Antibody recognition of a bacterial 2-oxoacid:acceptor oxidoreductase

This site on a bacterial 2-oxoacid:acceptor oxidoreductase poses a mixed chemical problem. Formed largely from loops, it sets two adjacent glutamates among aliphatic side chains and exposed peptide groups. An antibody Fv must cover the nonpolar surface while compensating the polar groups for the water they lose.

Target sequence: MEKKKKAIEVEINKEFCKGCSFCVDSCPKECLIMGEEINSVGYNFPVFINQEDCTGCGACSFLCPDIAIEVYQVV

Starting Fv: VH: QVQLVQSGAEVKKPGASVKVSCKASGYNITDRSINWMRQAPGQGLEWMGWILQVEKSSKYADKFQGRVTFTLDTSISTAYMELSRLRSDDTAVYYCARLGRSPSDRNYWGQGTLVTVSS VL: DVVMTQSPLSLPVTLGQPASISCRSSQSLLNSGGNTLLHWYLQKPGQSPQLLIYKASNRASGVPDRFSGSGSGTDFTLKISRVEAEDVGVYYCMQDLQSTRTFGQGTKLEIK

The two are predicted to dock like this:
């Protein structure tokens, strides 16, 4: 049976982020990096990369203490 | 397996420009910043700035603003640093590096490129 | 601009003895996300720098456990519990606040 993969999006509300890096450290597929840009309050924030490798597990969203990350399936 | 390999040593006259290359292998060069540092003979390390393609951004240390440019050619996985209006005190070893900030984003340095500026 | 000050600048050590290197920043390196953005590098003779310690106290992969980092805010220390011949080189602290980087002046460790 062929399984059709659905695209996963990881949205980062950069202005909520305080740069703890928990999401980057916890991603098992390495789909997040800490970027170099800073938000309006002076913190680095993550960037979603390697979208095709993302399983949509939601660990990054769950671990974010600032509720800055949303994971959802794109139709 | 990540590796950064830099171009060879260069000798330049004052007023010229130099362009140092840094070829990345083992990862997608767009997905991590490339930092540039230099080290004058017998001196400490000096940060020059970074480029990060996935954010389409770069930053130059104030000392080098207006004289240095970072570029990428993603088709050959190569970063470049060009320093213009060279002076004798620009004589240094120039390094490219991937400066990791997490357990999954390790630190990698090129071997260094000696640029000598002399009359 | 964050200024990083190391001491000592020269550190002769007898093999097998401990060594301690101090690094002080002109402002706190603790961000509100709980990360201390201070890193330690070793540059062995004739080599590129290599990461030893990241975020003040975390050993990089492959770094022997005789190396340890400590400190917070503005005062940081790198310790080597027993110096070995392979530890010779120049040690740098580096701050990484707000995507700008500043190295300390370096501490040259030599065997007496």
């Amino acid at each position: 049976m062929e399984k059709k993969k659905k695209a996963i999006e990881v949205e980062i509300n950069k202005e909520f982020c305080k740069g703890c890096s928990f999401c980057v450290d916890s991603c098992p597929k390495e789909c997040l990096i800490m970027g170099e840009e800073i938000n309006s309050v002076g913190y680095n924030f993550p960037v979603f990369i390697n979208q095709e490798d993302c399983t949509g597990c939601g660990a990054c969203s769950f671990l974010c203490p600032d509720i800055a990350i949303e994971v959802y399936q794109v139709v | 397996q990540v590796q950064l390999v830099q171009s060879g040593a260069e000798v330049k006259k004052p007023g010229a420009s130099v362009k140092v290359s840094c070829k990345a292998s083992g990862y997608n060069i767009t997905d991590r910043s490339i930092n540039w540092m230099r080290q004058a003979p017998g001196q400490g390390l000096e940060w020059m700035g970074w480029i990060l393609q996935v954010e389409k951004s770069s930053k130059y240390a104030d000392k080098f603003q207006g004289r240095v440019t970072f570029t990428l050619d993603t088709s050959i996985s190569t970063a470049y640093m060009e320093l213009s209006r060279l002076r004798s005190d620009d004589t240094a070893v120039y390094y490219c590096a991937r400066l990791g900030r997490s357990p999954s984003d390790r630190n990698y340095w090129g071997q260094g490129t000696l640029v000598t500026v002399s009359s | 601009d964050v200024v990083m000050t190391q001491s000592p600048l020269s550190l002769p050590v007898t093999l097998g003895q401990p060594a301690s290197i101090s690094c002080r920043s002109s402002q706190s390196l603790l961000n509100s996300g709980g990360n201390t953005l201070l890193h330690w590098y070793l540059q062995k003779p004739g080599q590129s720098p290599q990461l030893l310690i990241y975020k003040a106290s975390n050993r990089a992969s492959g770094v022997p456990d005789r190396f340890s980092g400590s400190g917070s805010g503005t005062d940081f220390t790198l310790k080597i519990s027993r110096v070995e011949a392979e530890d010779v080189g120049v040690y740098y602290c580096m701050q990484d606040l707000q995507s700008t980087r500043t190295f300390g002046q370096g501490t040259k460790l030599e065997i007496k």

All structures and binding outcomes here come from computation, not experiment. Antibody residues carry the prefix VH or VL, and unprefixed residues belong to the target. Numbering is sequential along each chain and follows no antibody scheme. Each mutant is made from, and compared with, the best design so far, called the reference.

1. There is reason to expect that VH L52D/E55D makes binding much weaker. In the reference, VH L52 rests against G35 and E36, while VH E55 hydrogen-bonds to the backbone of E36 and E37. The mutant cannot be placed reliably. Extra negative charge beside two glutamates is a plausible cause, though the edits cannot be judged separately.

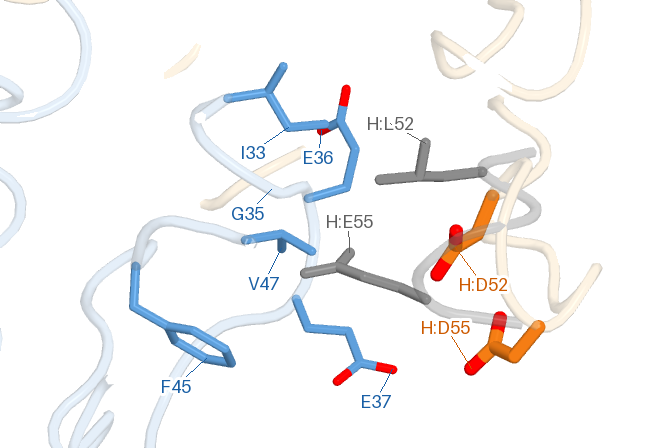
VH L52D/E55D overlaid on the reference pose near G35, E36 and E37, with old side chains gray, new ones orange and target residues blue. Here and below, any dashes link polar atoms that lie close in one sampled model; some don't hold up in repeat predictions, and the text doesn't count them.

2. It seems from the prediction that VH L52R/VL N31Y binds far less strongly than the reference. The original VL N31 only grazes Y43, and VH L52 lies against the acidic loop. No dependable binding geometry emerges. Either larger side chain may crowd the interface, however attractive arginine looks beside E36.

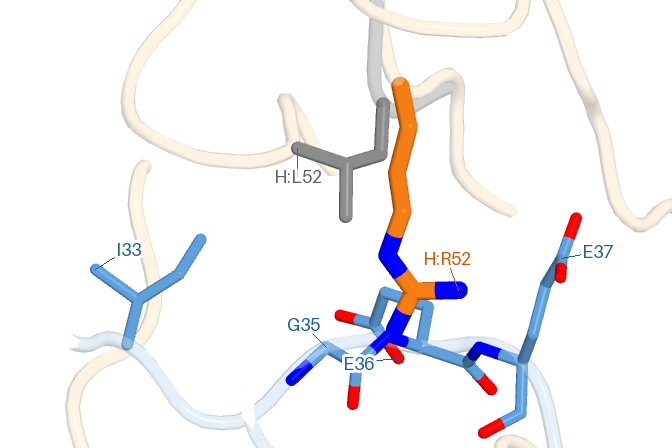
VH L52R overlaid on the reference pose beside I33, G35, E36 and E37.

3. Should VH R32Y be adopted, the target is expected to be held about equally tightly. Arginine contacts I33, whereas tyrosine reaches both I33 and I49. A ring suits these aliphatic neighbors, but the wider contact brings no evident advantage, and the reference stands.

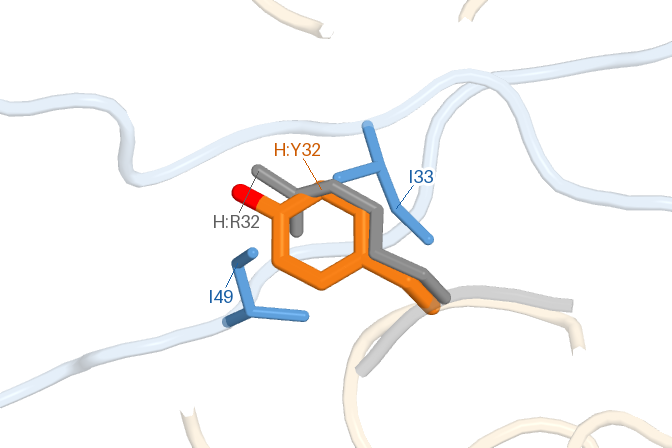
VH R32Y beside I33 and I49.

4. The VH P103R mutant is predicted to bind more avidly and becomes the reference. Proline sits against D25, yet arginine scarcely reaches it, so the contacts do not explain the gain. Removing the proline ring may help by relaxing the CDR-H3 backbone and freeing an amide hydrogen.

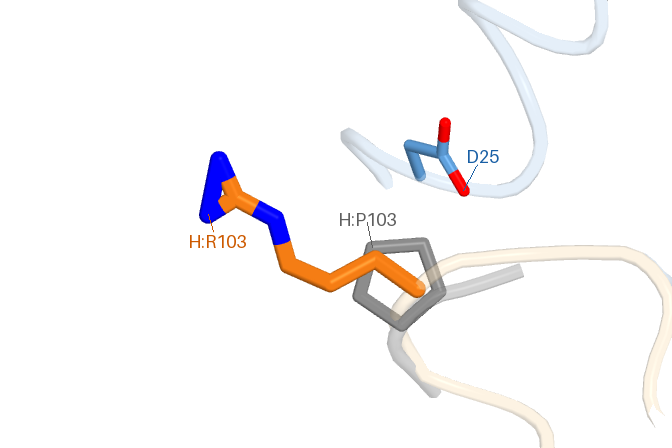
VH P103R beside D25.

5. For this binder, VL G33M is predicted to be binding-neutral. Glycine makes a backbone-to-backbone hydrogen bond with K18, while methionine instead lies against C20 and P65. The new nonpolar contact perhaps offsets the lost bond, and the edit is not kept.

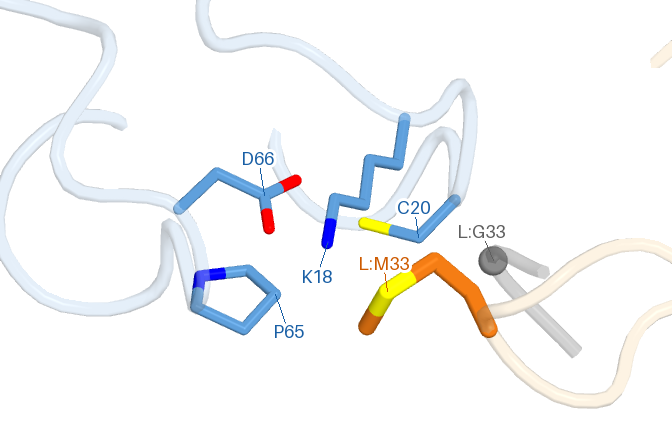
VL G33M among K18, C20, P65 and D66.

6. The computed effect of VH R103P/VL N35T on affinity is detrimental. VL N35 hydrogen-bonds to the backbone of G19 and C20, but threonine merely brushes C20. The restored proline finds no lasting contact, and VH R101 loses its polar links to G35, E36 and N44. Either edit could contribute to the decline.

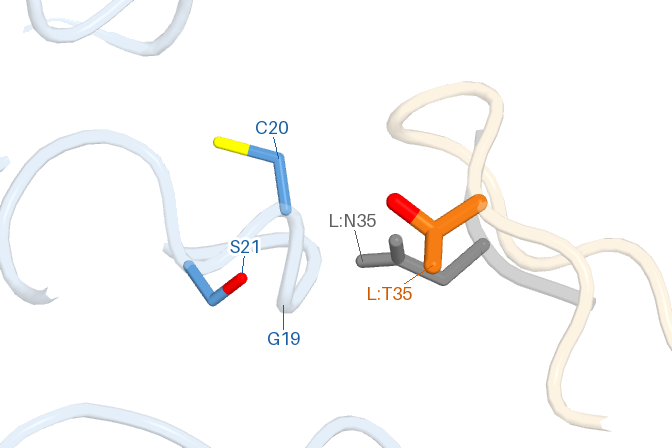
VL N35T near G19, C20 and S21.

7. There is reason to expect much weaker binding from VH V54F/R101L. In the reference, VH V54 touches V47, while VH R101 forms a salt bridge with E36 and hydrogen-bonds to N44 and the G35 backbone. The mutant yields no trustworthy complex. Leucine cannot supply those polar bonds, although the bulk of phenylalanine may also matter.

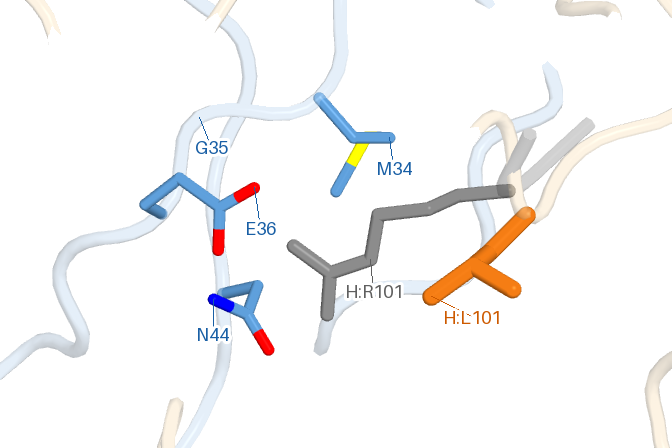
VH R101L with M34, G35, E36 and N44.

8. The VH R32Y/VL Q98G mutant seems, as modelled, to bind more strongly, and both edits enter the reference. Tyrosine again spans I33 and I49. Glycine gives up glutamine's contact with I38 and hydrogen-bonds through its backbone to N44. VH R101 also settles against N44, while VL S99 releases E36. Since tyrosine alone makes little difference in mutant 3, glycine is the likelier contributor.

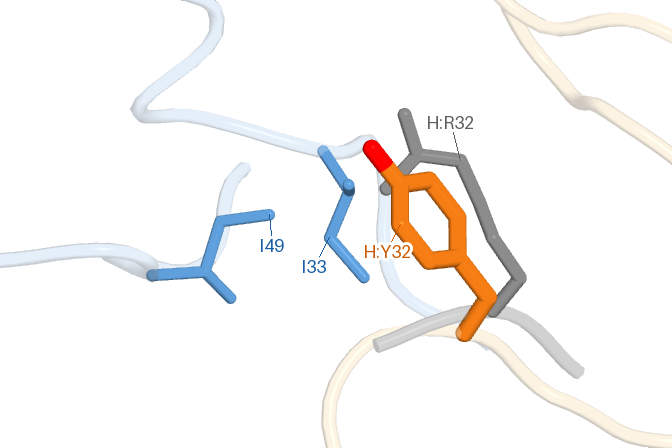
VH R32Y with I33 and I49.

9. Should VH R103Q be adopted, the predicted grip on the target stays about the same. Both residues rest against D25 and hydrogen-bond to it through their own backbone. Arginine's additional bond to the D25 backbone is lost, suggesting that neither this bond nor the positive charge is essential. The reference keeps arginine.

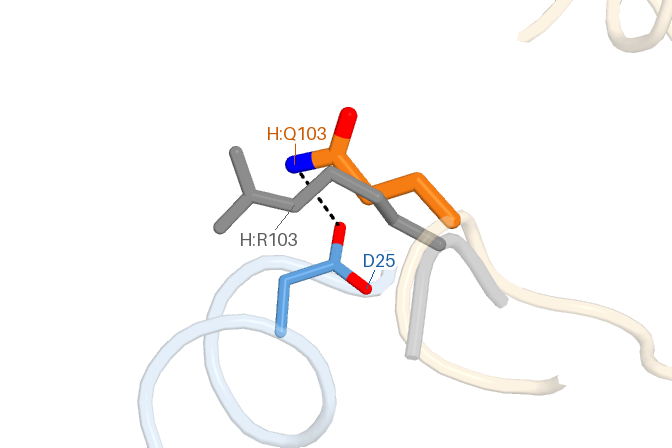
VH R103Q beside D25.

10. The VL G98Q mutant is expected to bind less avidly than the reference. Glutamine regains I38 and bonds to the G42 backbone, and VL S99 recovers E36. However, the backbone bond to N44 disappears, as does the packing of VH R101 against M34 and N44 and of VH S102 against V24. This reversal isolates the benefit of glycine, which may let CDR-H3 seat more closely.

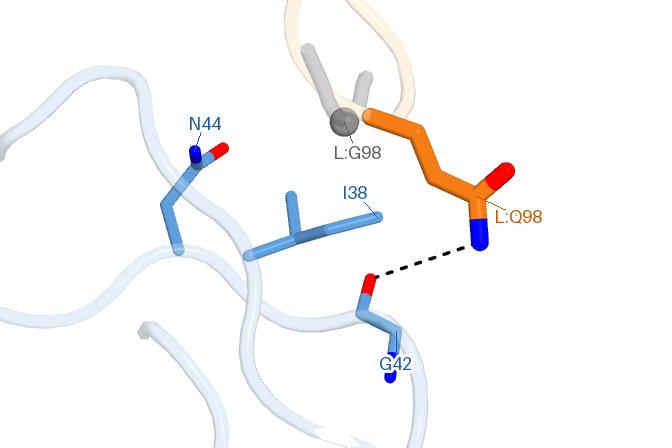
VL G98Q among I38, G42 and N44.

11. For this binder, VH R101W is predicted to hinder binding severely. Arginine combines packing against M34, E36 and N44 with its salt bridge and hydrogen bonds. With tryptophan, no reliable complex is found. A rigid, uncharged indole probably matches neither the shape nor the polarity of this spot.

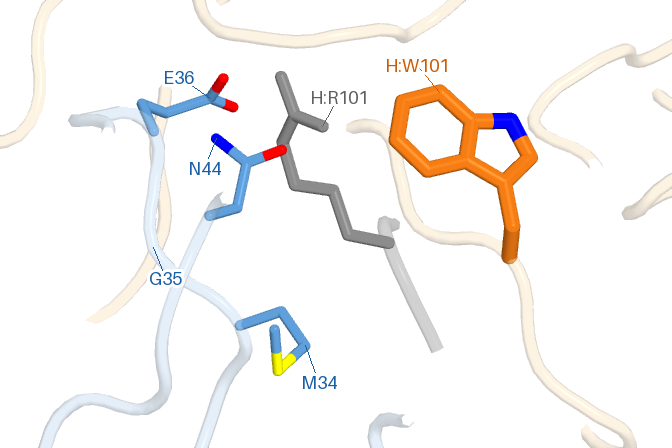
VH R101W overlaid on the reference pose near M34, G35, E36 and N44.

12. The expected effect of VL S32G on affinity is beneficial, and the edit joins the reference. Serine touches K18 and Y43 and hydrogen-bonds to the latter. Glycine instead pairs its backbone with that of K18, while VH R103 loses its bond to the D25 backbone. Removing the side chain may allow a better main-chain fit.

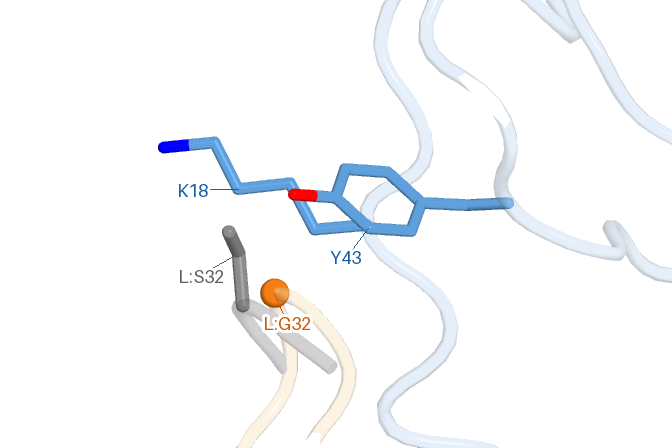
VL S32G beside K18 and Y43.

13. There is reason to expect that VH E55I makes binding neither stronger nor weaker. Isoleucine keeps contact with E37 and V47 but forfeits the hydrogen bonds to the E36 and E37 backbone. Relief of charge repulsion with E37 may balance that loss. The reference is unchanged.

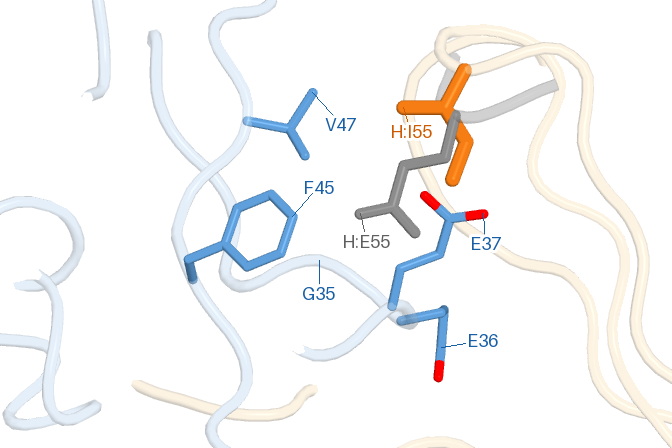
VH E55I near E36, E37 and V47.

14. It seems from the model that VH W50N binds about as strongly as the reference. Asparagine preserves tryptophan's contact with E36 and adds a hydrogen bond to it, while VH K59 gains a salt bridge with E37. The large ring appears replaceable, but the new polar bonds bring no net gain, perhaps because they cost desolvation. Tryptophan stays.

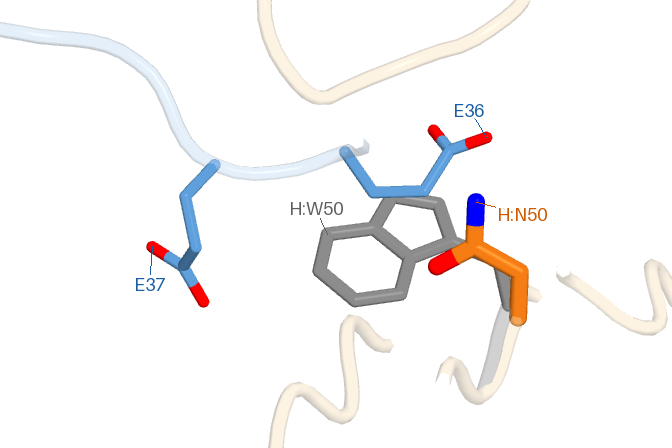
VH W50N beside E36 and E37.

15. Should VH L52S be adopted, the target is predicted to be held about as tightly. Leucine covers I33, G35 and E36, whereas serine makes no persistent contact. Neighbors may compensate, since VH N35 now hydrogen-bonds to E36, VH E55 leans on it, and VH W50 reaches E37. The edit is not carried forward.

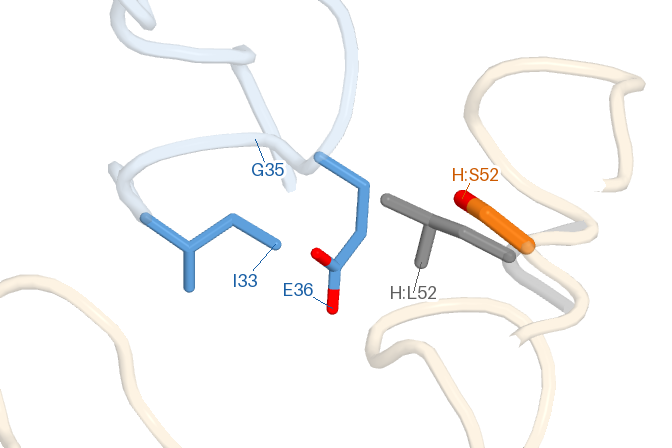
VH L52S with I33, G35 and E36.

16. The VH D31N/R101K mutant should, by computation, bind much as the reference does. Asparagine retains the contact with I49 and adds a hydrogen bond to N50. Lysine keeps only the bond to N44, losing even the E36 salt bridge. A flexible cation may suffice here, or the asparagine may mask a loss. Neither edit is kept.

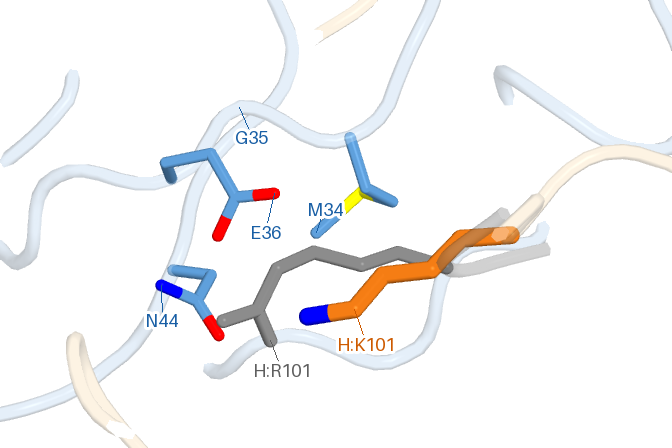
VH R101K with M34, G35, E36 and N44.

17. For this binder, VH E55F is expected to hinder binding greatly. Phenylalanine touches E37, F45 and V47 but lacks glutamate's bonds to the target backbone. Isoleucine lacks them too without penalty, so ring bulk is the likelier problem. In keeping with this, VH L52 loses contact with I33, VH V54 with I49, and VH S57 with E37.

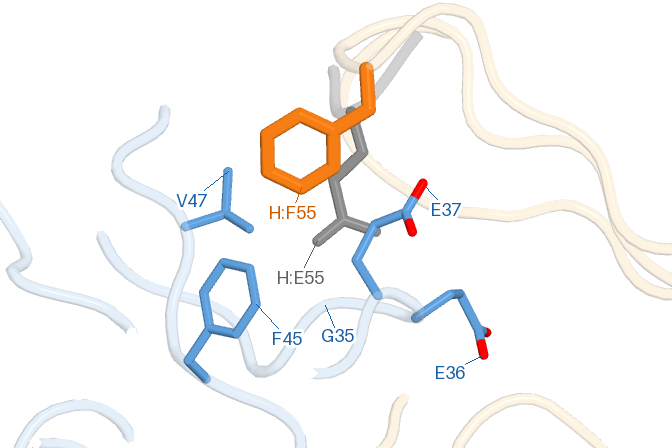
VH E55F near E37, F45 and V47.

The best design overall is mutant 12, which carries VH R32Y/P103R and VL S32G/Q98G. It is predicted to bind far better than the starting Fv, and its interface is modelled with confidence.

Final Fv: VH: QVQLVQSGAEVKKPGASVKVSCKASGYNITDYSINWMRQAPGQGLEWMGWILQVEKSSKYADKFQGRVTFTLDTSISTAYMELSRLRSDDTAVYYCARLGRSRSDRNYWGQGTLVTVSS VL: DVVMTQSPLSLPVTLGQPASISCRSSQSLLNGGGNTLLHWYLQKPGQSPQLLIYKASNRASGVPDRFSGSGSGTDFTLKISRVEAEDVGVYYCMQDLGSTRTFGQGTKLEIK

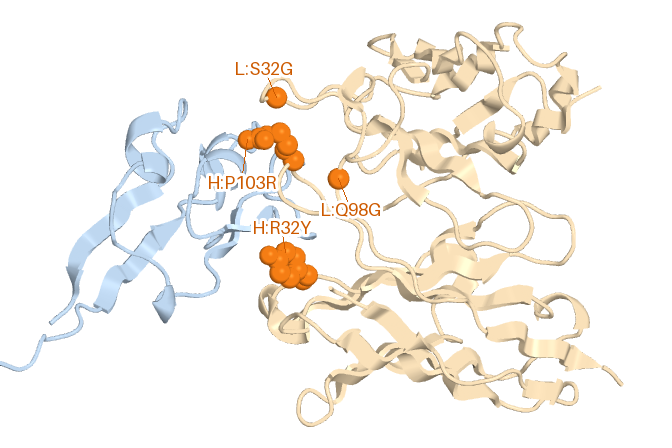
The whole final complex, with the target pale blue, the binder pale orange and side chains that differ from the start as orange spheres.

The predictions favor a polar center built around E36 and N44. VH R101 engages both, while VH S33 and VL R101 give E36 a hydrogen bond and another salt bridge. VH position 101 is best served by a long cation, with lysine tolerated in the company of VH D31N. Alongside, VH Y32, VH L52 and VH V54 cover the aliphatic patch of I33, V47 and I49, although the tyrosine shows no benefit alone. VH positions 50 and 52 each accept a smaller, neutral polar residue.

The predicted gains seem to come mainly from backbone fit: glycine at VL 98 facing N44, glycine at VL 32 facing K18, and arginine or glutamine in place of proline at VH 103 facing D25. The clearest things to avoid are bulky aromatics at VH 55 and VH 101. Charged residues at VH 52, aspartate at VH 55, leucine at VH 101 and threonine at VL 35 also look unfavorable, as do rings at VH 54 and VL 31, but that evidence comes only from paired edits.